The target was a DUF3908 family protein from Bacillus.

Target sequence: MITTEIDKRFEEIKNMVWSLAGSKALIFRNMMTYAKVVVPLENVQQIYAKNLYNRDDEVLREFYYFTEDDIYIIKSDDTDIKVQVVKKPEVKDIQLTIIDGHEEKVRLNIEFSNGVKMELSSLNDSNENWINSYRNDIMSIYKRYA

Starting minibinder sequence: DEERQRLLKALKWALKKVKEAKSKGDPEDLGKYKDILDNLKKNYKEYVEDNGGVGDDELEALIKIIKSEFASQ

Backbone model:
């Protein structure tokens, strides 16, 4: 099935979220539950989990779901879960930063014409065990929009 | 009880994934699940504290099994 890899990735992210401790763990778990309701997961081609593997329990996690046409962004402030849909995104500016000598340390900044800004960082969003996986995800997203 | 069931499911999942990663011989995957084990140990410590210092034999056994999977690599 064409979505089998995405299903596995979603389950991996969900189980990592279920492992989290700290005062914000419940809202992150609820964000995964609501994704099943508000994101057309059968149409998702790429998932990015901002800050998921940062070892700071207090850093807010955000989940980006990329479909062919739209981007679904699920994030929180301290109390609410917000779902934002970037419909048919148009890139206004895109910048890939690669640290010379450290190919695993990449940052992608995208500004869409509707004013939405996205910052993806293999260093900040992950840790040494996950950084290569995050670099690969970021490079895939760069190729998607560049 | 709800928290216990969540921990139980997450530990079983983590054990499954560690065994899969060992059979594939992928050291990057093993590091990923070490992070998850570390989180689950923290969750279990909080669970015990919230439960008046009373541990759970099944949860502890799973944690020990997962730890032994890393030691045998």
């Amino acid at each position: 099935m064409i979505t089998t890899e995405i299903d596995k990735r979603f389950e991996e992210i969900k189980n990592m979220v279920w492992s989290l401790a700290g005062s914000k763990a419940l809202i992150f778990r609820n964000m995964m539950t609501y994704a099943k309701v508000v994101v057309p997961l059968e149409n998702v081609q790429q998932i990015y989990a901002k800050n998921l593997y940062n070892r700071d329990d207090e850093v807010l996690r955000e989940f980006y779901y990329f479909t062919e046409d739209d981007i679904y962004i699920i994030k929180s402030d301290d109390t609410d879960i917000k779902v934002q849909v970037v419909k048919k995104p148009e890139v206004k500016d895109i910048q890939l930063t690669i640290i010379d000598g450290h190919e695993e340390k990449v940052r992608l900044n995208i500004e869409f014409s509707n004013g939405v800004k996205m910052e993806l960082s293999s260093l900040n969003d992950s840790n040494e065990n996950w950084i290569n996986s995050y670099r690969n995800d970021i490079m895939s997203i760069y190729k998607r929009y560049a | 009880d709800e928290e216990r069931q969540r921990l139980l499911k997450a530990l079983k999942w983590a054990l499954k994934k560690v065994k899969e990663a060992k059979s594939k011989g992928d050291p990057e995957d093993l590091g990923k699940y070490k992070d998850i084990l570390d989180n689950l140990k923290k969750n279990y410590k909080e669970y015990v504290e919230d439960n008046g210092g009373v541990g759970d034999d099944e949860l502890e056994a799973l944690i020990k099994i997962i730890k032994s999977e890393f030691a045998s690599q």

All structures and binding changes described here came from computer predictions, and none was measured.

The first design substituted Glu28→Asn in the binder's second helix, which was predicted to be harmless. Glu28 had only grazed the target's Asn129 and Asn132, and the asparagine still brushed Asn129. A residue so marginal probably had little to lose with its charge. The starting sequence remained the reference, the best design so far.

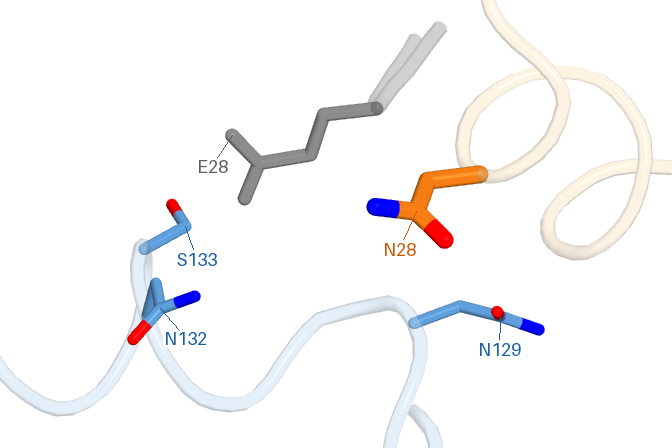
Glu28→Asn near the target's Asn129, Asn132 and Ser133, with the old side chain in gray, the new one in orange and target residues in blue. Dashes in these pictures mark polar contacts in a single prediction; the text goes by what most predictions agree on, which may be fewer bonds.

With Ala10→Leu, in the first helix, the modelled interface improved. Alanine had made no lasting contact, whereas leucine reached the target's Asn15 and Trp18. The longer hydrophobic side chain probably covered surface that a methyl group had left exposed. This design became the reference.

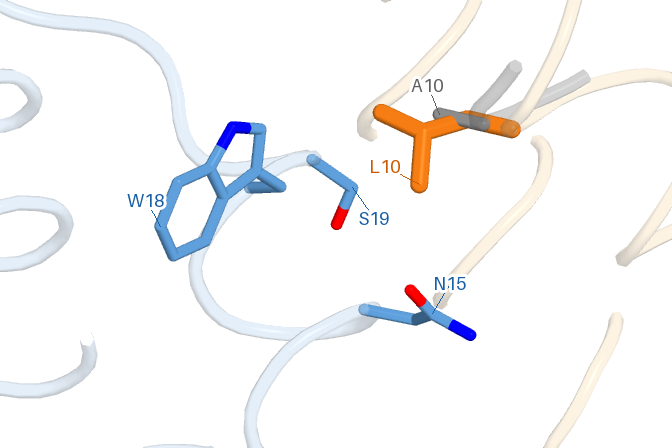
Ala10→Leu beside the target's Asn15, Trp18 and Ser19.

Combining Lys32→Arg and Asp35→Ser in the second helix gave a poorer predicted binder. Arginine kept lysine's packing against the target's Trp130 and traded a hydrogen bond to Ser133 for one to the Asn129 backbone. Asp35 had formed a salt bridge with the target's Arg55 and hydrogen bonds to Asn127, Asn129 and Trp130, all of which the short, uncharged serine gave up. That loss was the likelier cause, although neither substitution was tested alone. Both were dropped.

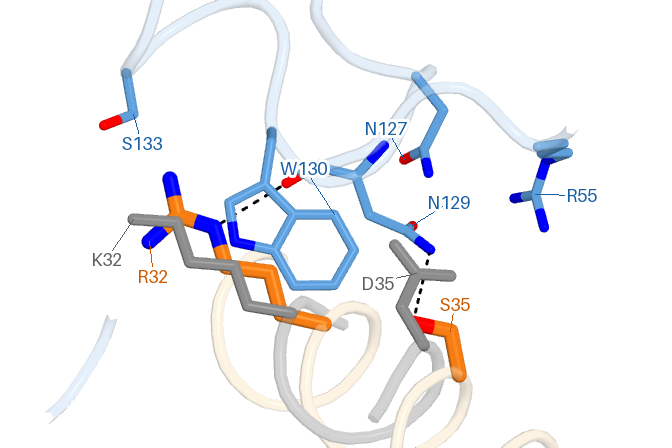
Lys32→Arg and Asp35→Ser among the target's Arg55, Asn127, Asn129, Trp130 and Ser133.

Lys32→His together with Ile36→Tyr was predicted to be advantageous. Histidine preserved the contacts with the target's Trp130 and Ser133, while adding hydrogen bonds to the Asn129 backbone and, through its own backbone, to Trp130. Isoleucine had touched only the target's Met16, but the broader tyrosine also covered Asn15 and Ser19. Elsewhere, the binder's Trp13 and Tyr33 gained hydrogen bonds to the target's Glu11 and Glu12, respectively. The credit could not be divided, and both substitutions entered the reference.

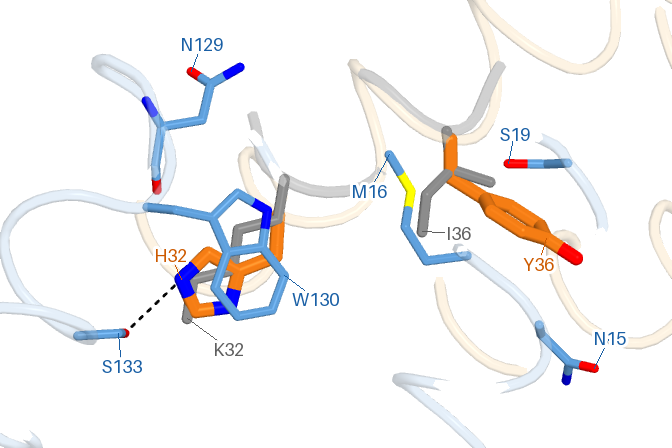
Lys32→His and Ile36→Tyr with the target's Asn15, Met16, Ser19, Asn129, Trp130 and Ser133.

Back in the first helix, Arg6→Tyr was predicted to be severely damaging. Arginine had lain against the target's Trp18 and Arg29 and hydrogen-bonded to the Trp18 backbone. Tyrosine retained only the packing on Trp18, and the binder's Trp13 lost hold of the target's Glu11. Removing a positive charge from beside the target's Arg29 might have seemed attractive, and the binder's Glu3 even gained a salt bridge there, but arginine's reach and backbone bond apparently mattered more.

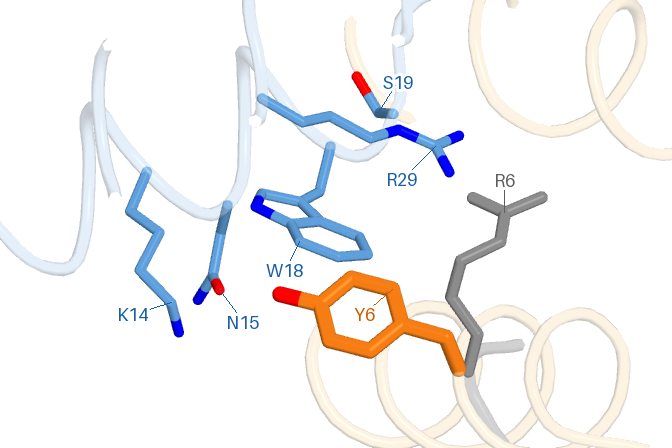
Arg6→Tyr near the target's Asn15, Trp18 and Arg29.

Arg6→His made a much poorer predicted binder. Like tyrosine, histidine rested on the target's Trp18 without bonding to its backbone or packing against Arg29. Rings of different sizes had now lost the same contacts, suggesting that the site needed arginine's long, flexible chain and hydrogen-donating tip. The reference kept Arg6.

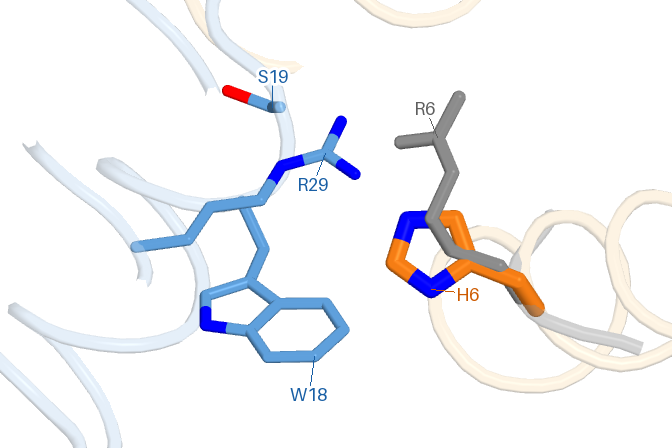
Arg6→His with the target's Trp18, Ser19 and Arg29.

The modelled interface improved greatly with Asn39→Ala in the second helix. Asparagine had hydrogen-bonded to the target's Ser19, while alanine simply packed against it. Nearby, the binder's Tyr36 shifted off Ser19 and bonded to the backbone of the target's Glu12, and Asp35 regained a bond to Trp130 that it had lost earlier. A small, helix-favoring residue may have let this helix settle more snugly, which would be worth more than the lost hydrogen bond. Ala39 joined the reference.

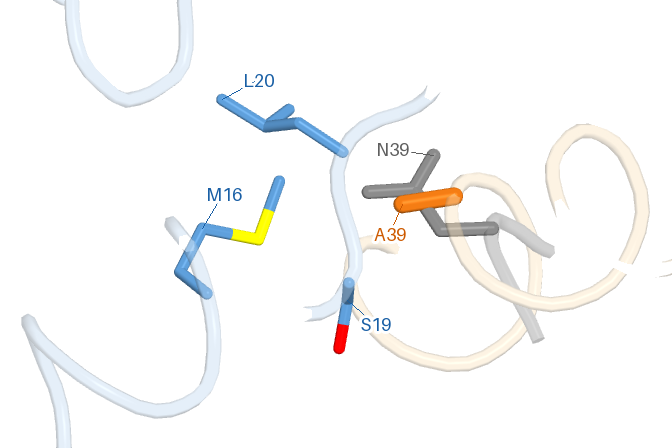
Asn39→Ala facing the target's Met16, Ser19 and Leu20.

Farther along that helix, Glu46→Phe was predicted to be tolerated. Both side chains packed against the target's Ala21, but only glutamate hydrogen-bonded to the Gly22 backbone. Either that bond contributed little or the ring's nonpolar contact made up for it. With no clear gain, Glu46 stayed.

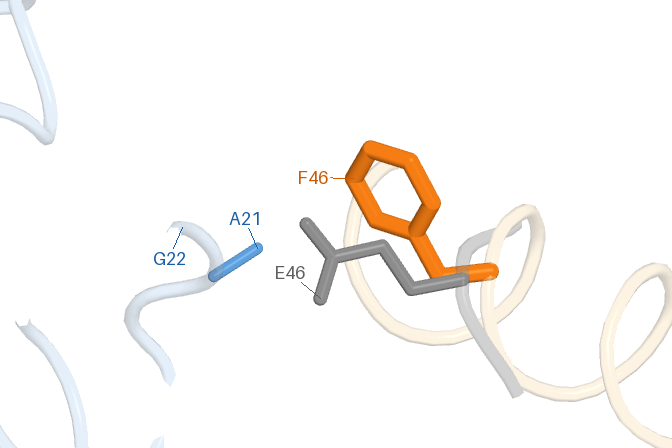
Glu46→Phe beside the target's Ala21 and Gly22.

Tyr36→Leu left predicted binding about the same. Tyrosine had packed against the target's Asn15, Met16 and Tyr53, with hydrogen bonds to Tyr53 and the Glu12 backbone. Leucine kept only Met16, so the contacts did not readily explain the result. Hydrophobic contact with the methionine may have been this position's main contribution. The reference retained tyrosine.

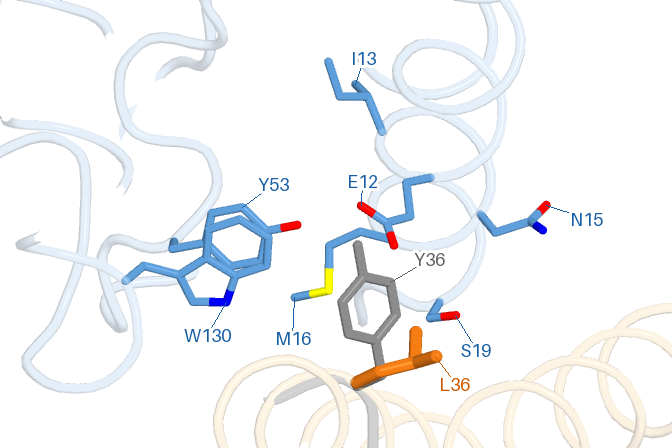
Tyr36→Leu among the target's Glu12, Asn15, Met16 and Tyr53.

The pair Tyr36→Phe and Leu40→Phe was predicted to be very harmful. Lacking a hydroxyl, Phe36 lost the bonds to the target's Glu12 and Tyr53, though it packed against Asn15, Met16 and Ser19. Phe40 touched Ser19, just as leucine had. Since Leu36 had shed the same bonds without penalty, crowding by the rings around Ser19 was a plausible explanation, but neither substitution could be blamed individually. Neither was kept.

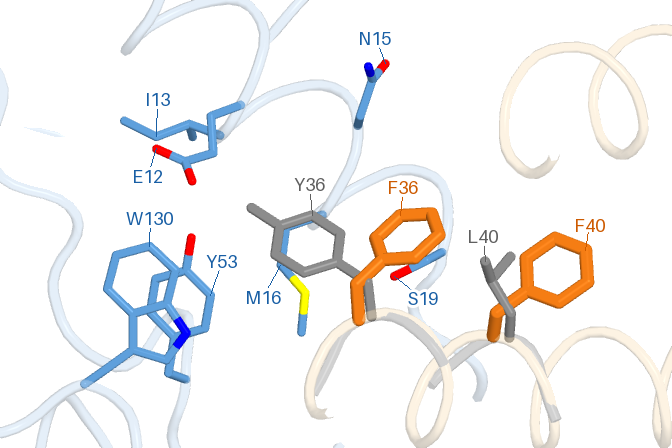
Tyr36→Phe and Leu40→Phe near the target's Glu12, Asn15, Met16, Ser19 and Tyr53.

When Leu10→Tyr was paired with Lys42→Tyr, the modelled interface deteriorated sharply. Tyr10 met the same target residues as leucine, Asn15 and Trp18, so its bulk brought no new partners. In the second helix, Tyr42 gave up lysine's salt bridge with the target's Asp57 and leaned on Ala21, while the binder's Glu46 lost its contacts with Ala21 and Gly22. Either ring might have fitted poorly, and the reference was unchanged.

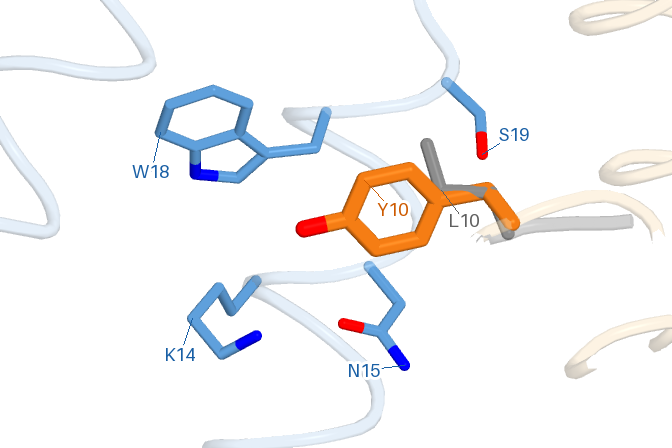
Leu10→Tyr beside the target's Lys14, Asn15, Trp18 and Ser19.

Lys67→Gln, in the third helix, was predicted to be harmless. Neither residue made steady contact with the target, which probably explained the indifference. The substitution was not carried forward.

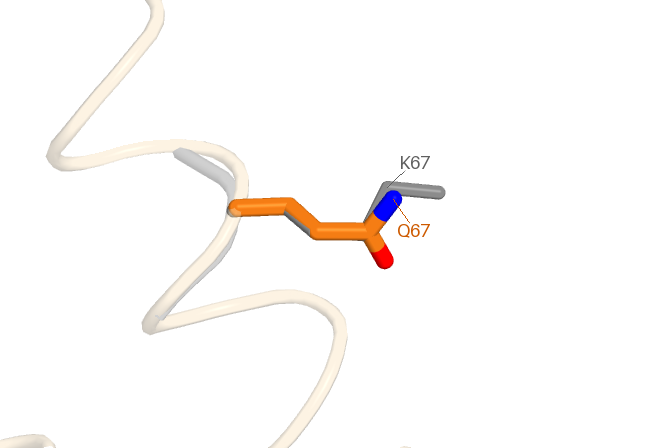
Lys67→Gln, with no target residue close enough to be drawn.

Ala39→Leu produced a far poorer predicted binder. Leucine added packing against the target's Met16 to the existing contact with Ser19, but the binder's Tyr33 and Tyr36 lost their hydrogen bonds to Glu12, and His32 lost its backbone bond to Trp130. The branched side chain seemed to disturb the seating of the whole helix, consistent with there being little room at this position. Alanine stayed.

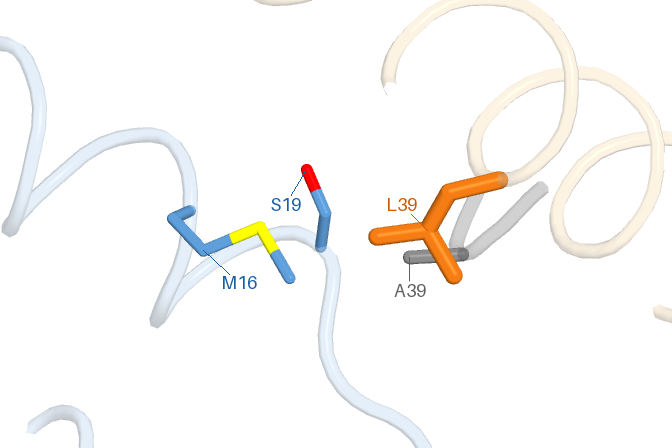
Ala39→Leu against the target's Met16 and Ser19.

Two substitutions in the second helix, Asp29→Lys and Asn43→Ser, were together predicted to be helpful. The binder's Asp29 had had no steady partner, whereas lysine formed a salt bridge with the target's Glu12. Asn43 had hydrogen-bonded to the backbones of the target's Ser19 and Leu20, and the smaller serine kept just the Ser19 bond. The new charge pairing offered a reasonable explanation, though serine may also have fitted better. This design became the reference.

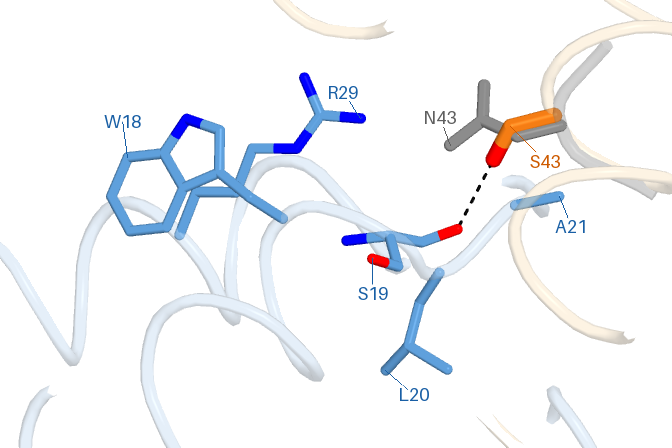
Asn43→Ser near the target's Ser19, Leu20 and Ala21.

Lys42→Leu was predicted to be tolerated. The salt bridge with the target's Asp57 disappeared, and leucine only skimmed Ala21. That bridge therefore seemed dispensable, and its loss alone was unlikely to explain the earlier setback with Tyr10 and Tyr42. Lysine remained in the reference.

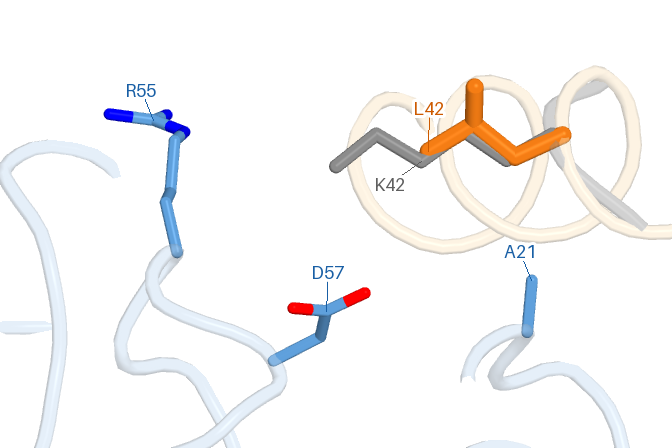
Lys42→Leu with the target's Ala21, Arg55 and Asp57.

With Ala39→Arg, the modelled interface deteriorated. In place of alanine's contact with the target's Ser19, arginine packed against Leu20 and bonded to the backbones of Met16 and Leu52, but it also approached the positively charged Arg61. The binder's Lys29 and Tyr36 both lost their links to the target's Glu12. As with leucine, a larger residue apparently gained local contacts at its neighbors' expense, and it was rejected.

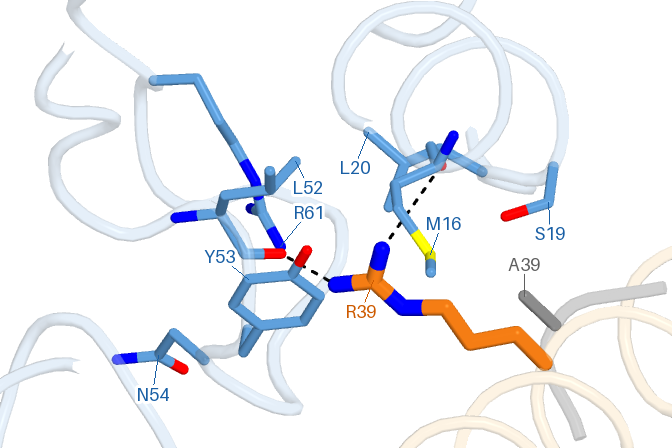
Ala39→Arg among the target's Met16, Ser19, Leu20, Leu52 and Arg61.

The best design overall carried Ala10→Leu, Asp29→Lys, Lys32→His, Ile36→Tyr, Asn39→Ala and Asn43→Ser. It was a far better predicted binder than the starting sequence, with a confidently modelled interface.

Final sequence: DEERQRLLKLLKWALKKVKEAKSKGDPEKLGHYKDYLDALKKSYKEYVEDNGGVGDDELEALIKIIKSEFASQ

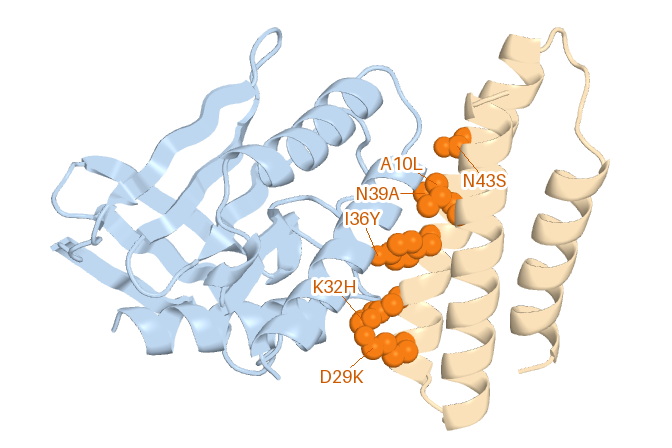
The final complex, with the target in pale blue, the binder in pale orange and side chains that differ from the start as orange spheres.

For this target, the predictions favored a binder that engaged the stretch from Glu12 to Ser19 with two helices. On the first, they favored arginine at position 6, bonded to the backbone of the target's Trp18, and a medium-sized hydrophobic residue at 10, with Trp13 lying against the target's Glu12 and Asn15. On the second, the clearest preference was for a small residue at 39, opposite the target's Ser19, with tyrosine or leucine at 36 covering Met16.

Paired substitutions gave less certain support for aspartate at 35 and histidine at 32, facing the target's loop at Asn129 and the adjoining Trp130, and for lysine at 29, opposite Glu12, together with serine at 43. Binder positions 28, 42, 46 and 67 each accepted a replacement without predicted gain. The changes to avoid, according to the predictions, were rings at 6, larger side chains at 39, and the combinations of Arg32 with Ser35, Phe36 with Phe40, and Tyr10 with Tyr42.